Redesigning a minibinder against the FAD assembly factor SdhE

The surface that the binder covers on SdhE, an FAD assembly factor from Pseudomonadota, has two chemical characters. One side presents positively charged arginines on a helix, while the other is a largely nonpolar patch formed by helices and a loop. The binder, a helical protein of 94 residues, lies across both. All structures and binding outcomes described here come from computational prediction, not from measurement.

Target sequence: MPQEIDPQARRRRVQYRANHRGTKEMDILLGRFADATLEQMTAGELVLFEQMLALPDPQLDGWIRGDQPPEIFADLIERIRAFHRF

Starting binder sequence: HKIEKELKKQEKKMARELAKIFKIVQKVGSQKVLKEYLNFATRIINEFDDVVDAFENHGEKEGWKALNEYKKKLPKDIKEKKKYVLKELKKKNQ

The two are predicted to dock like this:
Amino acid sequence: MPQEIDPQARRRRVQYRANHRGTKEMDILLGRFADATLEQMTAGELVLFEQMLALPDPQLDGWIRGDQPPEIFADLIERIRAFHRF
Amino acid sequence: HKIEKELKKQEKKMARELAKIFKIVQKVGSQKVLKEYLNFATRIINEFDDVVDAFENHGEKEGWKALNEYKKKLPKDIKEKKKYVLKELKKKNQ
Repeated sequence: MPQEIDPQARRRRVQYRANHRGTKEMDILLGRFADATLEQMTAGELVLFEQMLALPDPQLDGWIRGDQPPEIFADLIERIRAFHRF
Repeated sequence: HKIEKELKKQEKKMARELAKIFKIVQKVGSQKVLKEYLNFATRIINEFDDVVDAFENHGEKEGWKALNEYKKKLPKDIKEKKKYVLKELKKKNQ
């Protein structure tokens, strides 16, 4: 049988993963953004965010701090940067 | 304490192996290889989350069973994906 992914289950999984990164700084950077935005993400945005969260934290930290991300993640990284500048 | 320590150990091992493959993926520079890596990494992480879920919702016995199965599978999946991305790197450099 094909497996279907429950959208609410995916949202909870992504929210948990964003909030449990292993350092306080990364929990704040990714977790607080996720808490504020996940309910408003489309299915495509959610999959993309889930995929970005699979990458190592030093890489994500570098992108958030100003390194150029791959184009596929550019919009997400800019949104995270904008969220925390306020 | 024993379960939490072992889960943290396996999570760190998983993260380390995924990071090694990601470095090769970056050198390849192919969007196709990047997308395939991301799908792979997401699956590996989700399978680890399922192990944690087994401990939390199905009891210690089922948790250890799930963890042992994960520990057997992970090295095989890592080896296979690493071989693939190295092959793709060689193609790019030709």

In the starting model, the binder's first helix sets Ala19 against target Pro56 and Phe22 against target Leu55, Gln59 and Trp63, while its Gln26 hydrogen-bonds to Gln59. Along the second helix, Leu38, Thr42 and Ile45 supply packing, Asn39 and Asn46 form hydrogen bonds, and Asp49 and Asp50 pair with target Arg17 and Arg13, respectively. Each round makes its replacements in the binder that ranks best so far, the current lead, and is judged against it.

Round 1. Together, p.Ile45Tyr and p.Tyr70Phe are expected to help, and both enter the current lead. On the second helix, Tyr45 rests against target Arg17 and Ala54, as the isoleucine does. Position 70, on the third helix, has no stable target contact with either residue, and binder Phe22 loses target Trp63. An aromatic ring may cover the arginine and the small alanine more fully, although the gain cannot be assigned to either replacement alone.

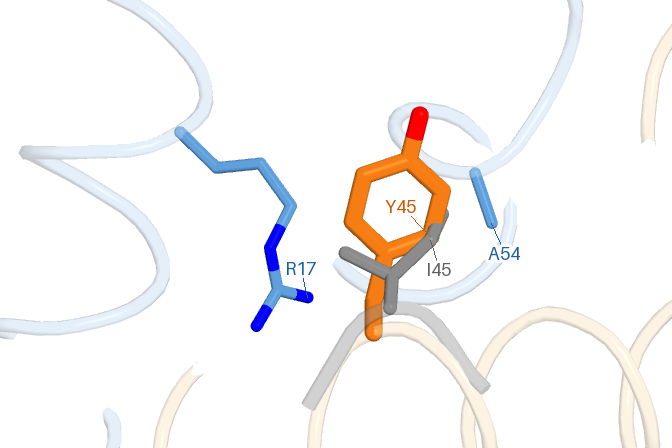
The p.Ile45Tyr replacement beside target Arg17 and Ala54, with the old side chain in gray, the new one in orange and target residues in blue. Each close-up shows one of several predicted models, with close polar atoms joined by dashes; the text follows the consensus of the predictions, so the two can differ.

Round 2. With p.Ala19Ile, the modelled interface deteriorates sharply, so alanine stays. Both side chains lie against target Pro56, leaving no change of partner to explain the result. The first helix may approach this rigid loop residue too closely to accommodate a larger, branched side chain.

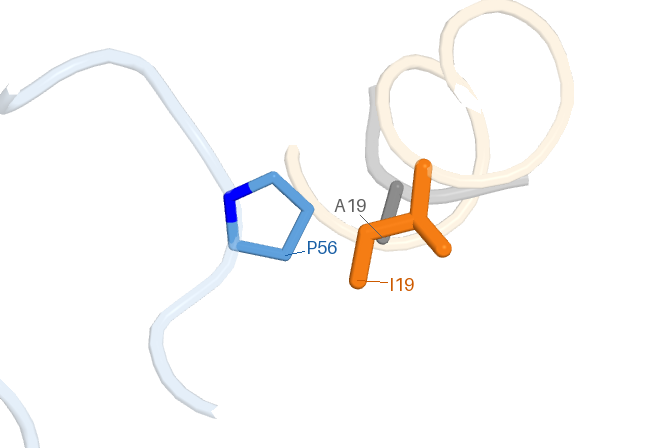
Binder p.Ala19Ile next to target Pro56.

Round 3. The pair p.Leu38Trp and p.Glu56Asp is expected to hurt severely and is discarded. In the current lead, Leu38 nestles among target Gln51, Leu55 and Phe73, whereas binder Glu56 has no lasting contact. The variant cannot be placed reliably on the target. Crowding by the bulky indole is plausible, but its effect is not separated from that of the aspartate.

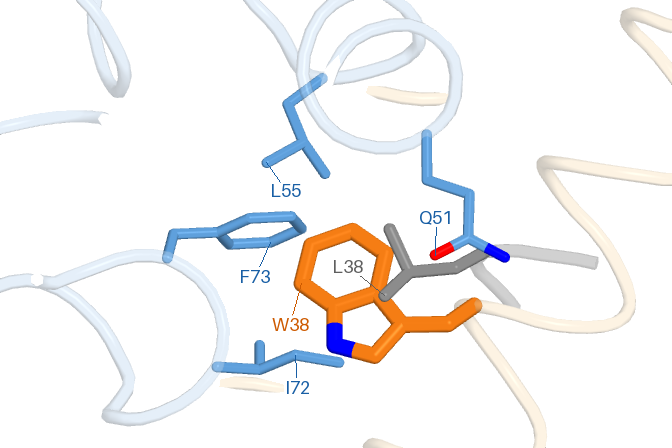
Binder p.Leu38Trp with target Gln51, Leu55, Ile72 and Phe73.

Round 4. Combining p.Gln31Leu with p.Asn46Ser leaves the modelled interface about as good as before, and neither is adopted. Leu31 packs against target Ile72, which the glutamine only grazes. The shorter Ser46 gives up the asparagine's hydrogen bond to target Arg17 and merely brushes Arg13. A gain may offset a loss, or both changes may matter little.

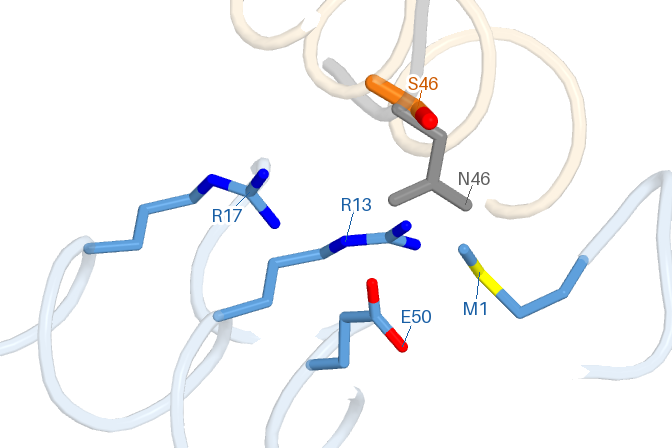
Binder p.Asn46Ser with target Met1, Arg13, Arg17 and Glu50.

Round 5. When p.Gln31Leu is paired with p.Glu47Phe, the modelled interface deteriorates, and the current lead stands. Here the leucine, like the glutamine, only skims target Ile72, and position 47 has no persistent contact before or after. The contacts leave the decline unexplained, though removing an acid from a helix that faces arginines could contribute.

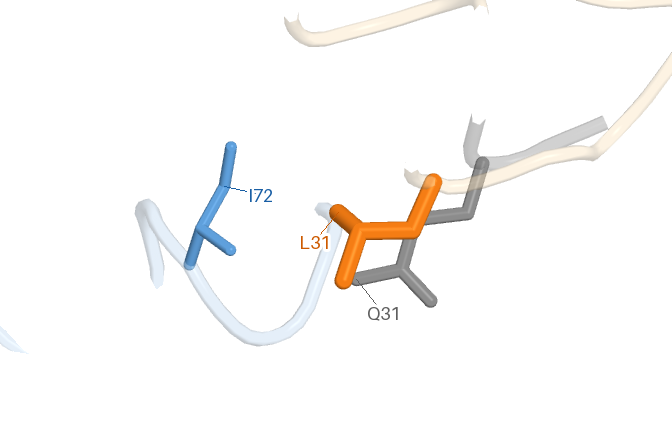
Binder p.Gln31Leu near target Ile72.

Round 6. The replacement p.Tyr45Asp is expected to hurt greatly, and tyrosine is retained. The ring's packing against target Arg17 and Ala54 gives way to a model with no dependable binding position. An acid might seem a natural partner for arginine, but aspartate offers little nonpolar surface, and its charge would be costly to bury beside the alanine.

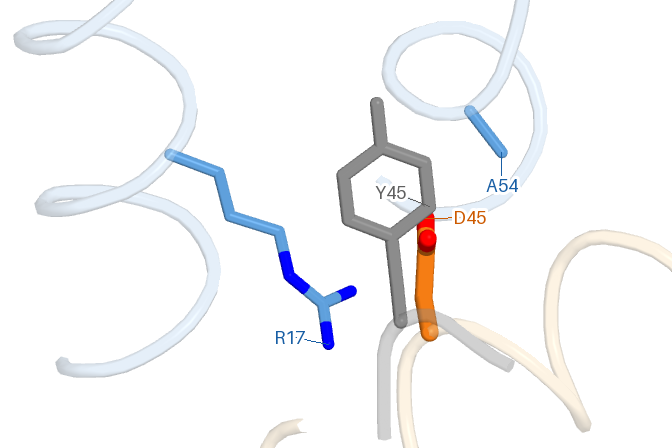
Binder p.Tyr45Asp with target Arg17 and Ala54.

Round 7. With p.Asp53Glu, the modelled interface improves, and this variant becomes the current lead. Either acid forms a salt bridge with target Arg13, and binder Asn46 now gains a hydrogen bond to target Glu50. Glutamate keeps the charge while adding a methylene group, which may let it reach the arginine with less strain. It also generally suits a helix better than aspartate does.

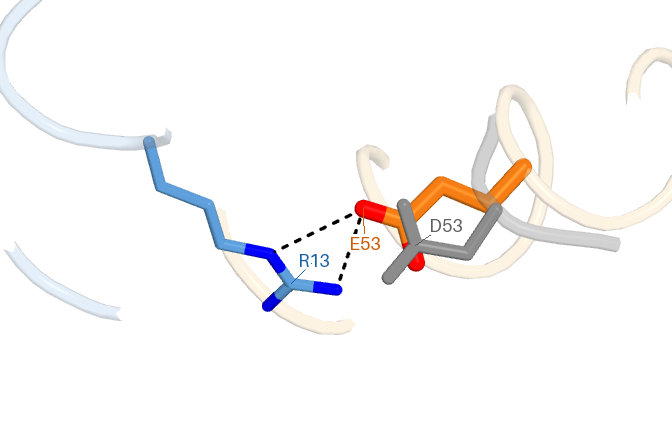
Binder p.Asp53Glu beside target Arg13.

Round 8. Introducing p.Asp49Thr is expected to hurt, so it is not carried forward. Asp49 lies against target Arg13 and forms a salt bridge with Arg17. Threonine keeps the packing but offers Arg17 only a neutral hydrogen bond, and binder Asn46 loses its bond to target Glu50. The decline suggests that charge matters here beyond the ability to hydrogen-bond.

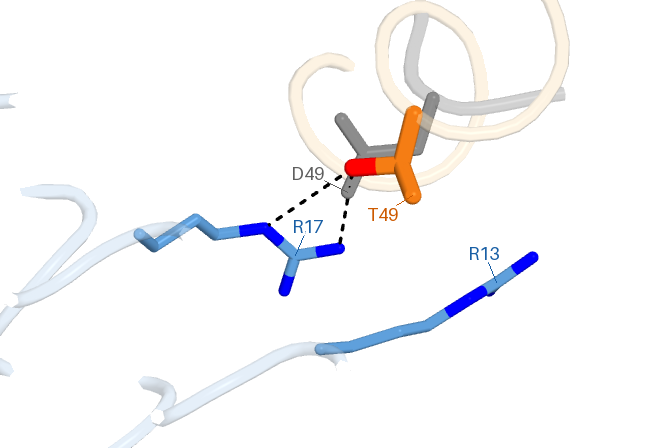
Binder p.Asp49Thr with target Arg13 and Arg17.

Round 9. Under p.Ala41Met and p.Glu53Trp, the modelled interface deteriorates, and both are dropped. Ala41 hardly reaches target Ala54, whereas methionine packs against Gln51, Ala54 and Leu55. Trp53 trades the salt bridge with target Arg13 for contact with Met1 and Pro2, and binder Thr42 gains a hydrogen bond to target Gln51. However, binder Ala19 loses target Pro56, and binder Tyr37 and Leu38 lose target Leu55. The new contacts appear to displace established ones, though neither replacement can be blamed individually.

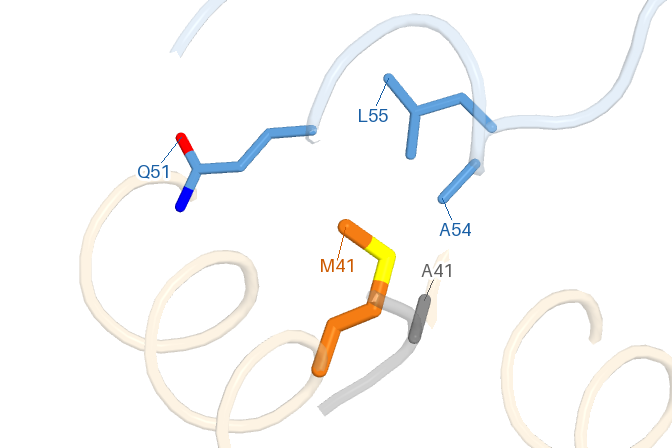
Binder p.Ala41Met with target Gln51, Ala54 and Leu55.

Round 10. The change p.Gln31His is expected to make little difference, and glutamine remains. Neither side chain holds a steady target contact in this comparison, consistent with a peripheral position. The hydrogen bond from binder Asn46 to target Glu50 disappears without evident cost, so its loss is a weak explanation for declines in other rounds.

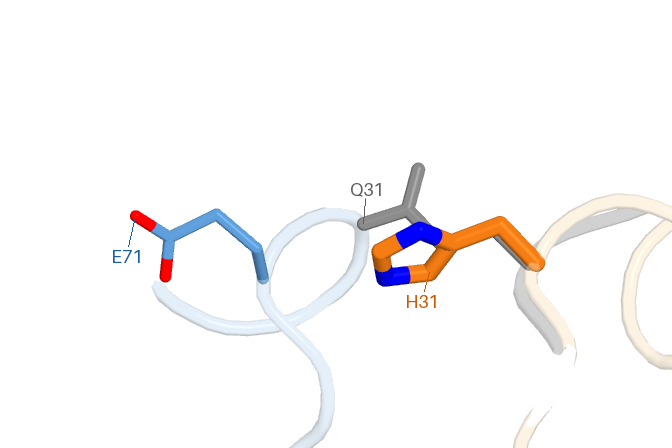
Binder p.Gln31His with target Glu71.

Round 11. After p.Leu38Met, the modelled interface deteriorates markedly, and leucine is kept. Methionine still meets target Leu55 and Phe73 but loses Gln51, while binder Asn46 again parts from target Glu50. Since both side chains are nonpolar and similar in size, the site seems to select for shape, with branched leucine fitting better than a flexible, linear chain.

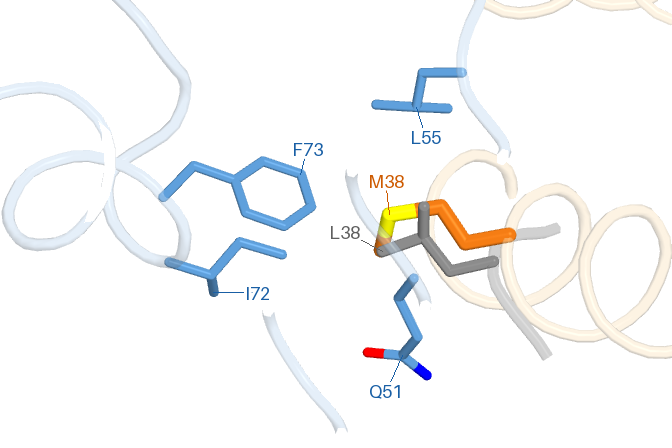
Binder p.Leu38Met with target Gln51, Leu55, Ile72 and Phe73.

Round 12. Jointly, p.Tyr45Arg and p.Asn46Asp are expected to hurt, leaving the current lead unchanged. Arg45 keeps the tyrosine's contact with target Ala54 but not with Arg17. Asp46 forms salt bridges with target Arg13 and Arg17, yet sits close to the negative Glu50, with which the asparagine forms a hydrogen bond. Lost packing and like-charge repulsion at either position could outweigh the new ion pairs.

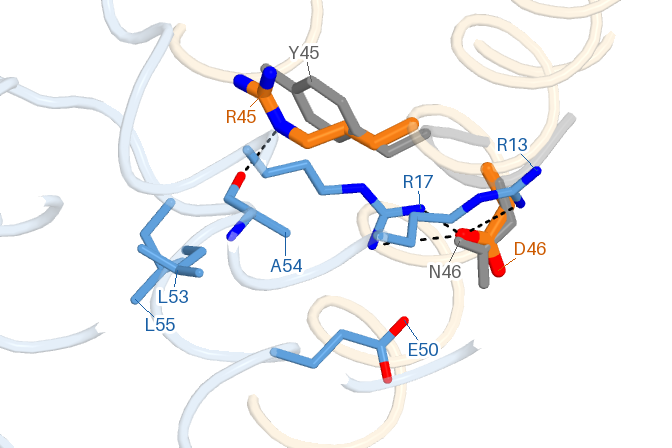
Binder p.Asn46Asp and p.Tyr45Arg with target Arg13, Arg17, Glu50, Leu53, Ala54 and Leu55.

Round 13. The modelled interface deteriorates with p.Tyr45Asn, which is set aside. Asparagine touches target Arg17 but loses Ala54, and the bond between binder Asn46 and target Glu50 is also absent. The penalty is milder than for the similarly sized aspartate, suggesting that this position needs enough bulk to span Arg17 and Ala54 and tolerates a negative charge especially poorly.

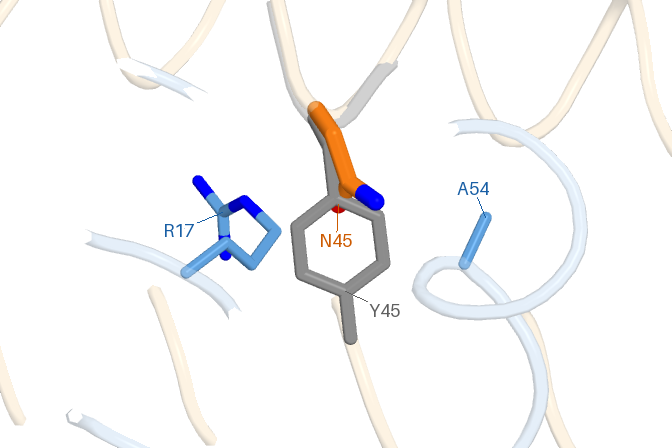
Binder p.Tyr45Asn with target Arg17 and Ala54.

Round 14. The replacement p.Leu38Arg is expected to hurt badly and is rejected. Where leucine fits against target Gln51, Leu55 and Phe73, the arginine variant yields no trustworthy arrangement of the complex. A long, charged side chain probably matches neither the shape nor the largely nonpolar lining of this site.

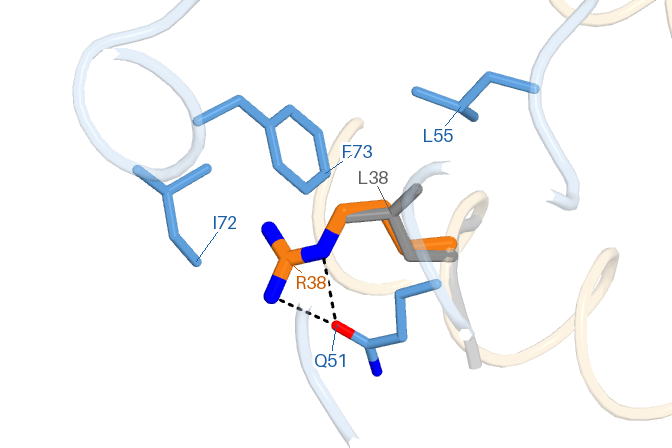
Binder p.Leu38Arg with target Gln51, Leu55, Ile72 and Phe73.

Round 15. With p.Ala15Lys, the modelled interface improves substantially, giving a new current lead. Ala15, on the first helix, has no regular target contact, and lysine only lightly touches the target loop at His20 and Arg21. Such marginal contact, with residues that offer no complementary charge, does not explain so large a gain. An indirect effect on the helix or its placement is possible.

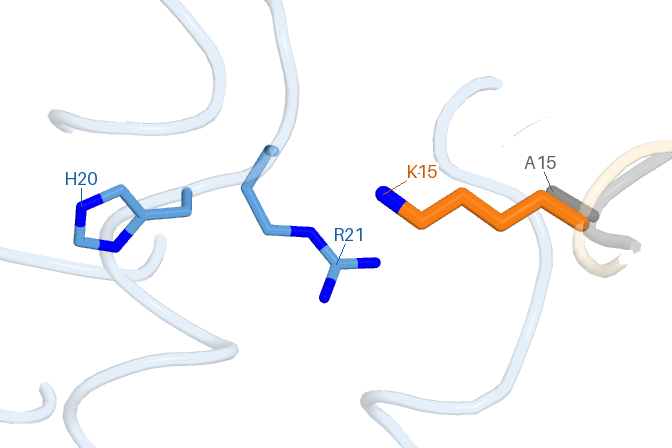
Binder p.Ala15Lys near target His20 and Arg21.

Round 16. Substituting p.Glu53Val is expected to hurt, so glutamate stays. The salt bridge with target Arg13 disappears, and valine finds no stable partner. Binder Asn46 now packs against Arg13 while binder Asp49 ceases to, suggesting that the arginine shifts once the acid at position 53 is gone.

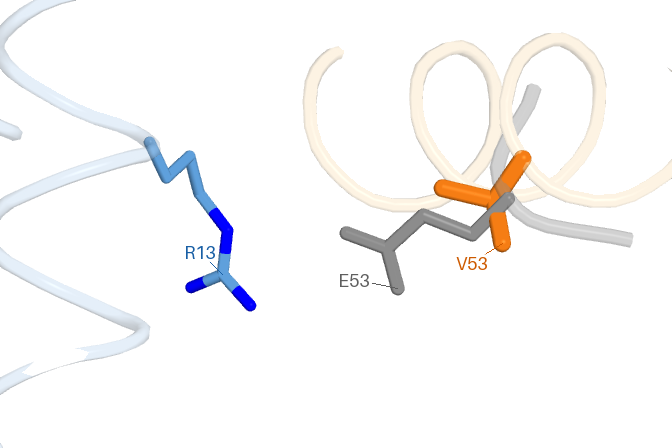
Binder p.Glu53Val with target Arg13.

Round 17. Following p.Asp49Ile, the modelled interface deteriorates steeply, and aspartate is retained. Isoleucine packs against target Arg13, Tyr16 and Arg17 but cannot preserve the salt bridge with Arg17. Binder Ala19 also loses target Pro56, Leu34 loses target Pro70, and Asn46 loses a hydrogen bond to target Arg13. The order of aspartate, threonine and isoleucine suggests that this site prefers a negative charge and is served least well by a nonpolar group.

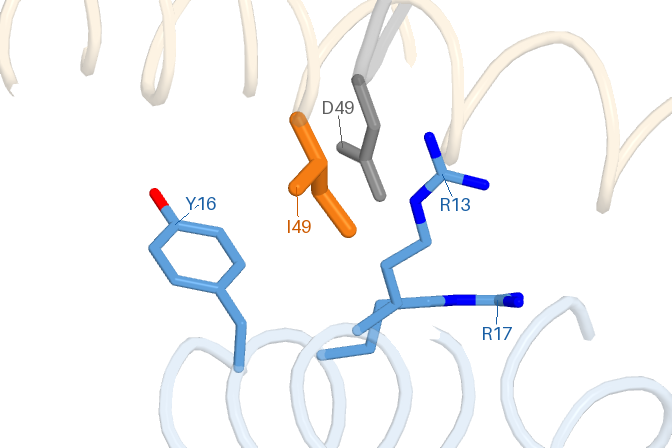
Binder p.Asp49Ile with target Arg13, Tyr16 and Arg17.

Round 18. The charge reversal p.Glu53Lys is expected to hurt and is not adopted. Lysine makes no lasting target contact in place of the salt bridge, and packing against target Arg13 again passes from binder Asp49 to Asn46. The resemblance to the valine variant implies that losing the acid, more than repulsion, accounts for the decline.

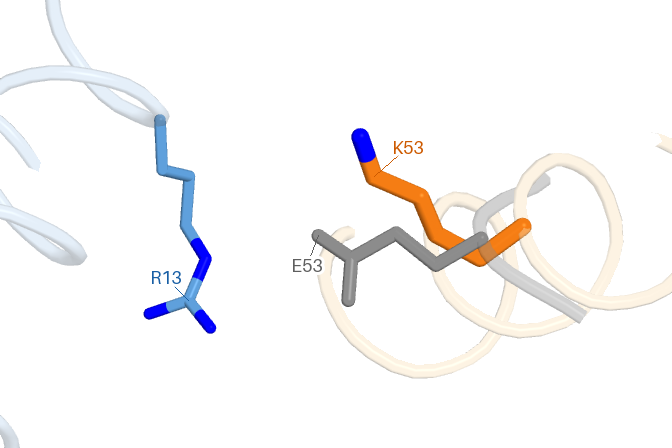
Binder p.Glu53Lys with target Arg13.

The best design overall is that of round 15, which carries p.Ala15Lys, p.Ile45Tyr, p.Asp53Glu and p.Tyr70Phe. Its interface is modelled with confidence, and it is predicted to bind far better than the starting design.

Final binder sequence: HKIEKELKKQEKKMKRELAKIFKIVQKVGSQKVLKEYLNFATRIYNEFDDVVEAFENHGEKEGWKALNEFKKKLPKDIKEKKKYVLKELKKKNQ

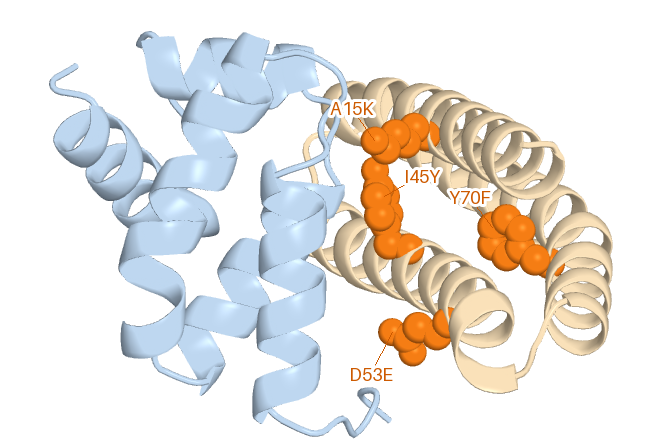
The final complex, with the target in pale blue, the binder in pale orange and side chains that differ from the start as orange spheres.

On the nonpolar side of SdhE, the predictions favor a close fit over added bulk. Binder position 38 calls for leucine against target Gln51, Leu55 and Phe73, and position 19 for a small residue against target Pro56. Binder Phe22, Leu34, Tyr37 and Thr42 add packing, and Gln26 and Asn39 add hydrogen bonds, although alternatives to these remain untested. At position 45, the predictions favor a large, uncharged side chain such as tyrosine across target Arg17 and Ala54.

On the charged side, they favor acids: aspartate at binder position 49 for target Arg17 and glutamate at 53 for target Arg13, alongside the unvaried binder Asp50. The neutral Asn46 hydrogen-bonds to both arginines in the final model. Lysine is strongly favored over alanine at position 15, for reasons the contacts leave open, while position 31 appears permissive. The changes that the predictions disfavor are a bulky branched residue at 19, methionine or arginine at 38, a short polar or acidic residue at 45, and removal of the negative charge at 49 or 53, even where new packing takes its place.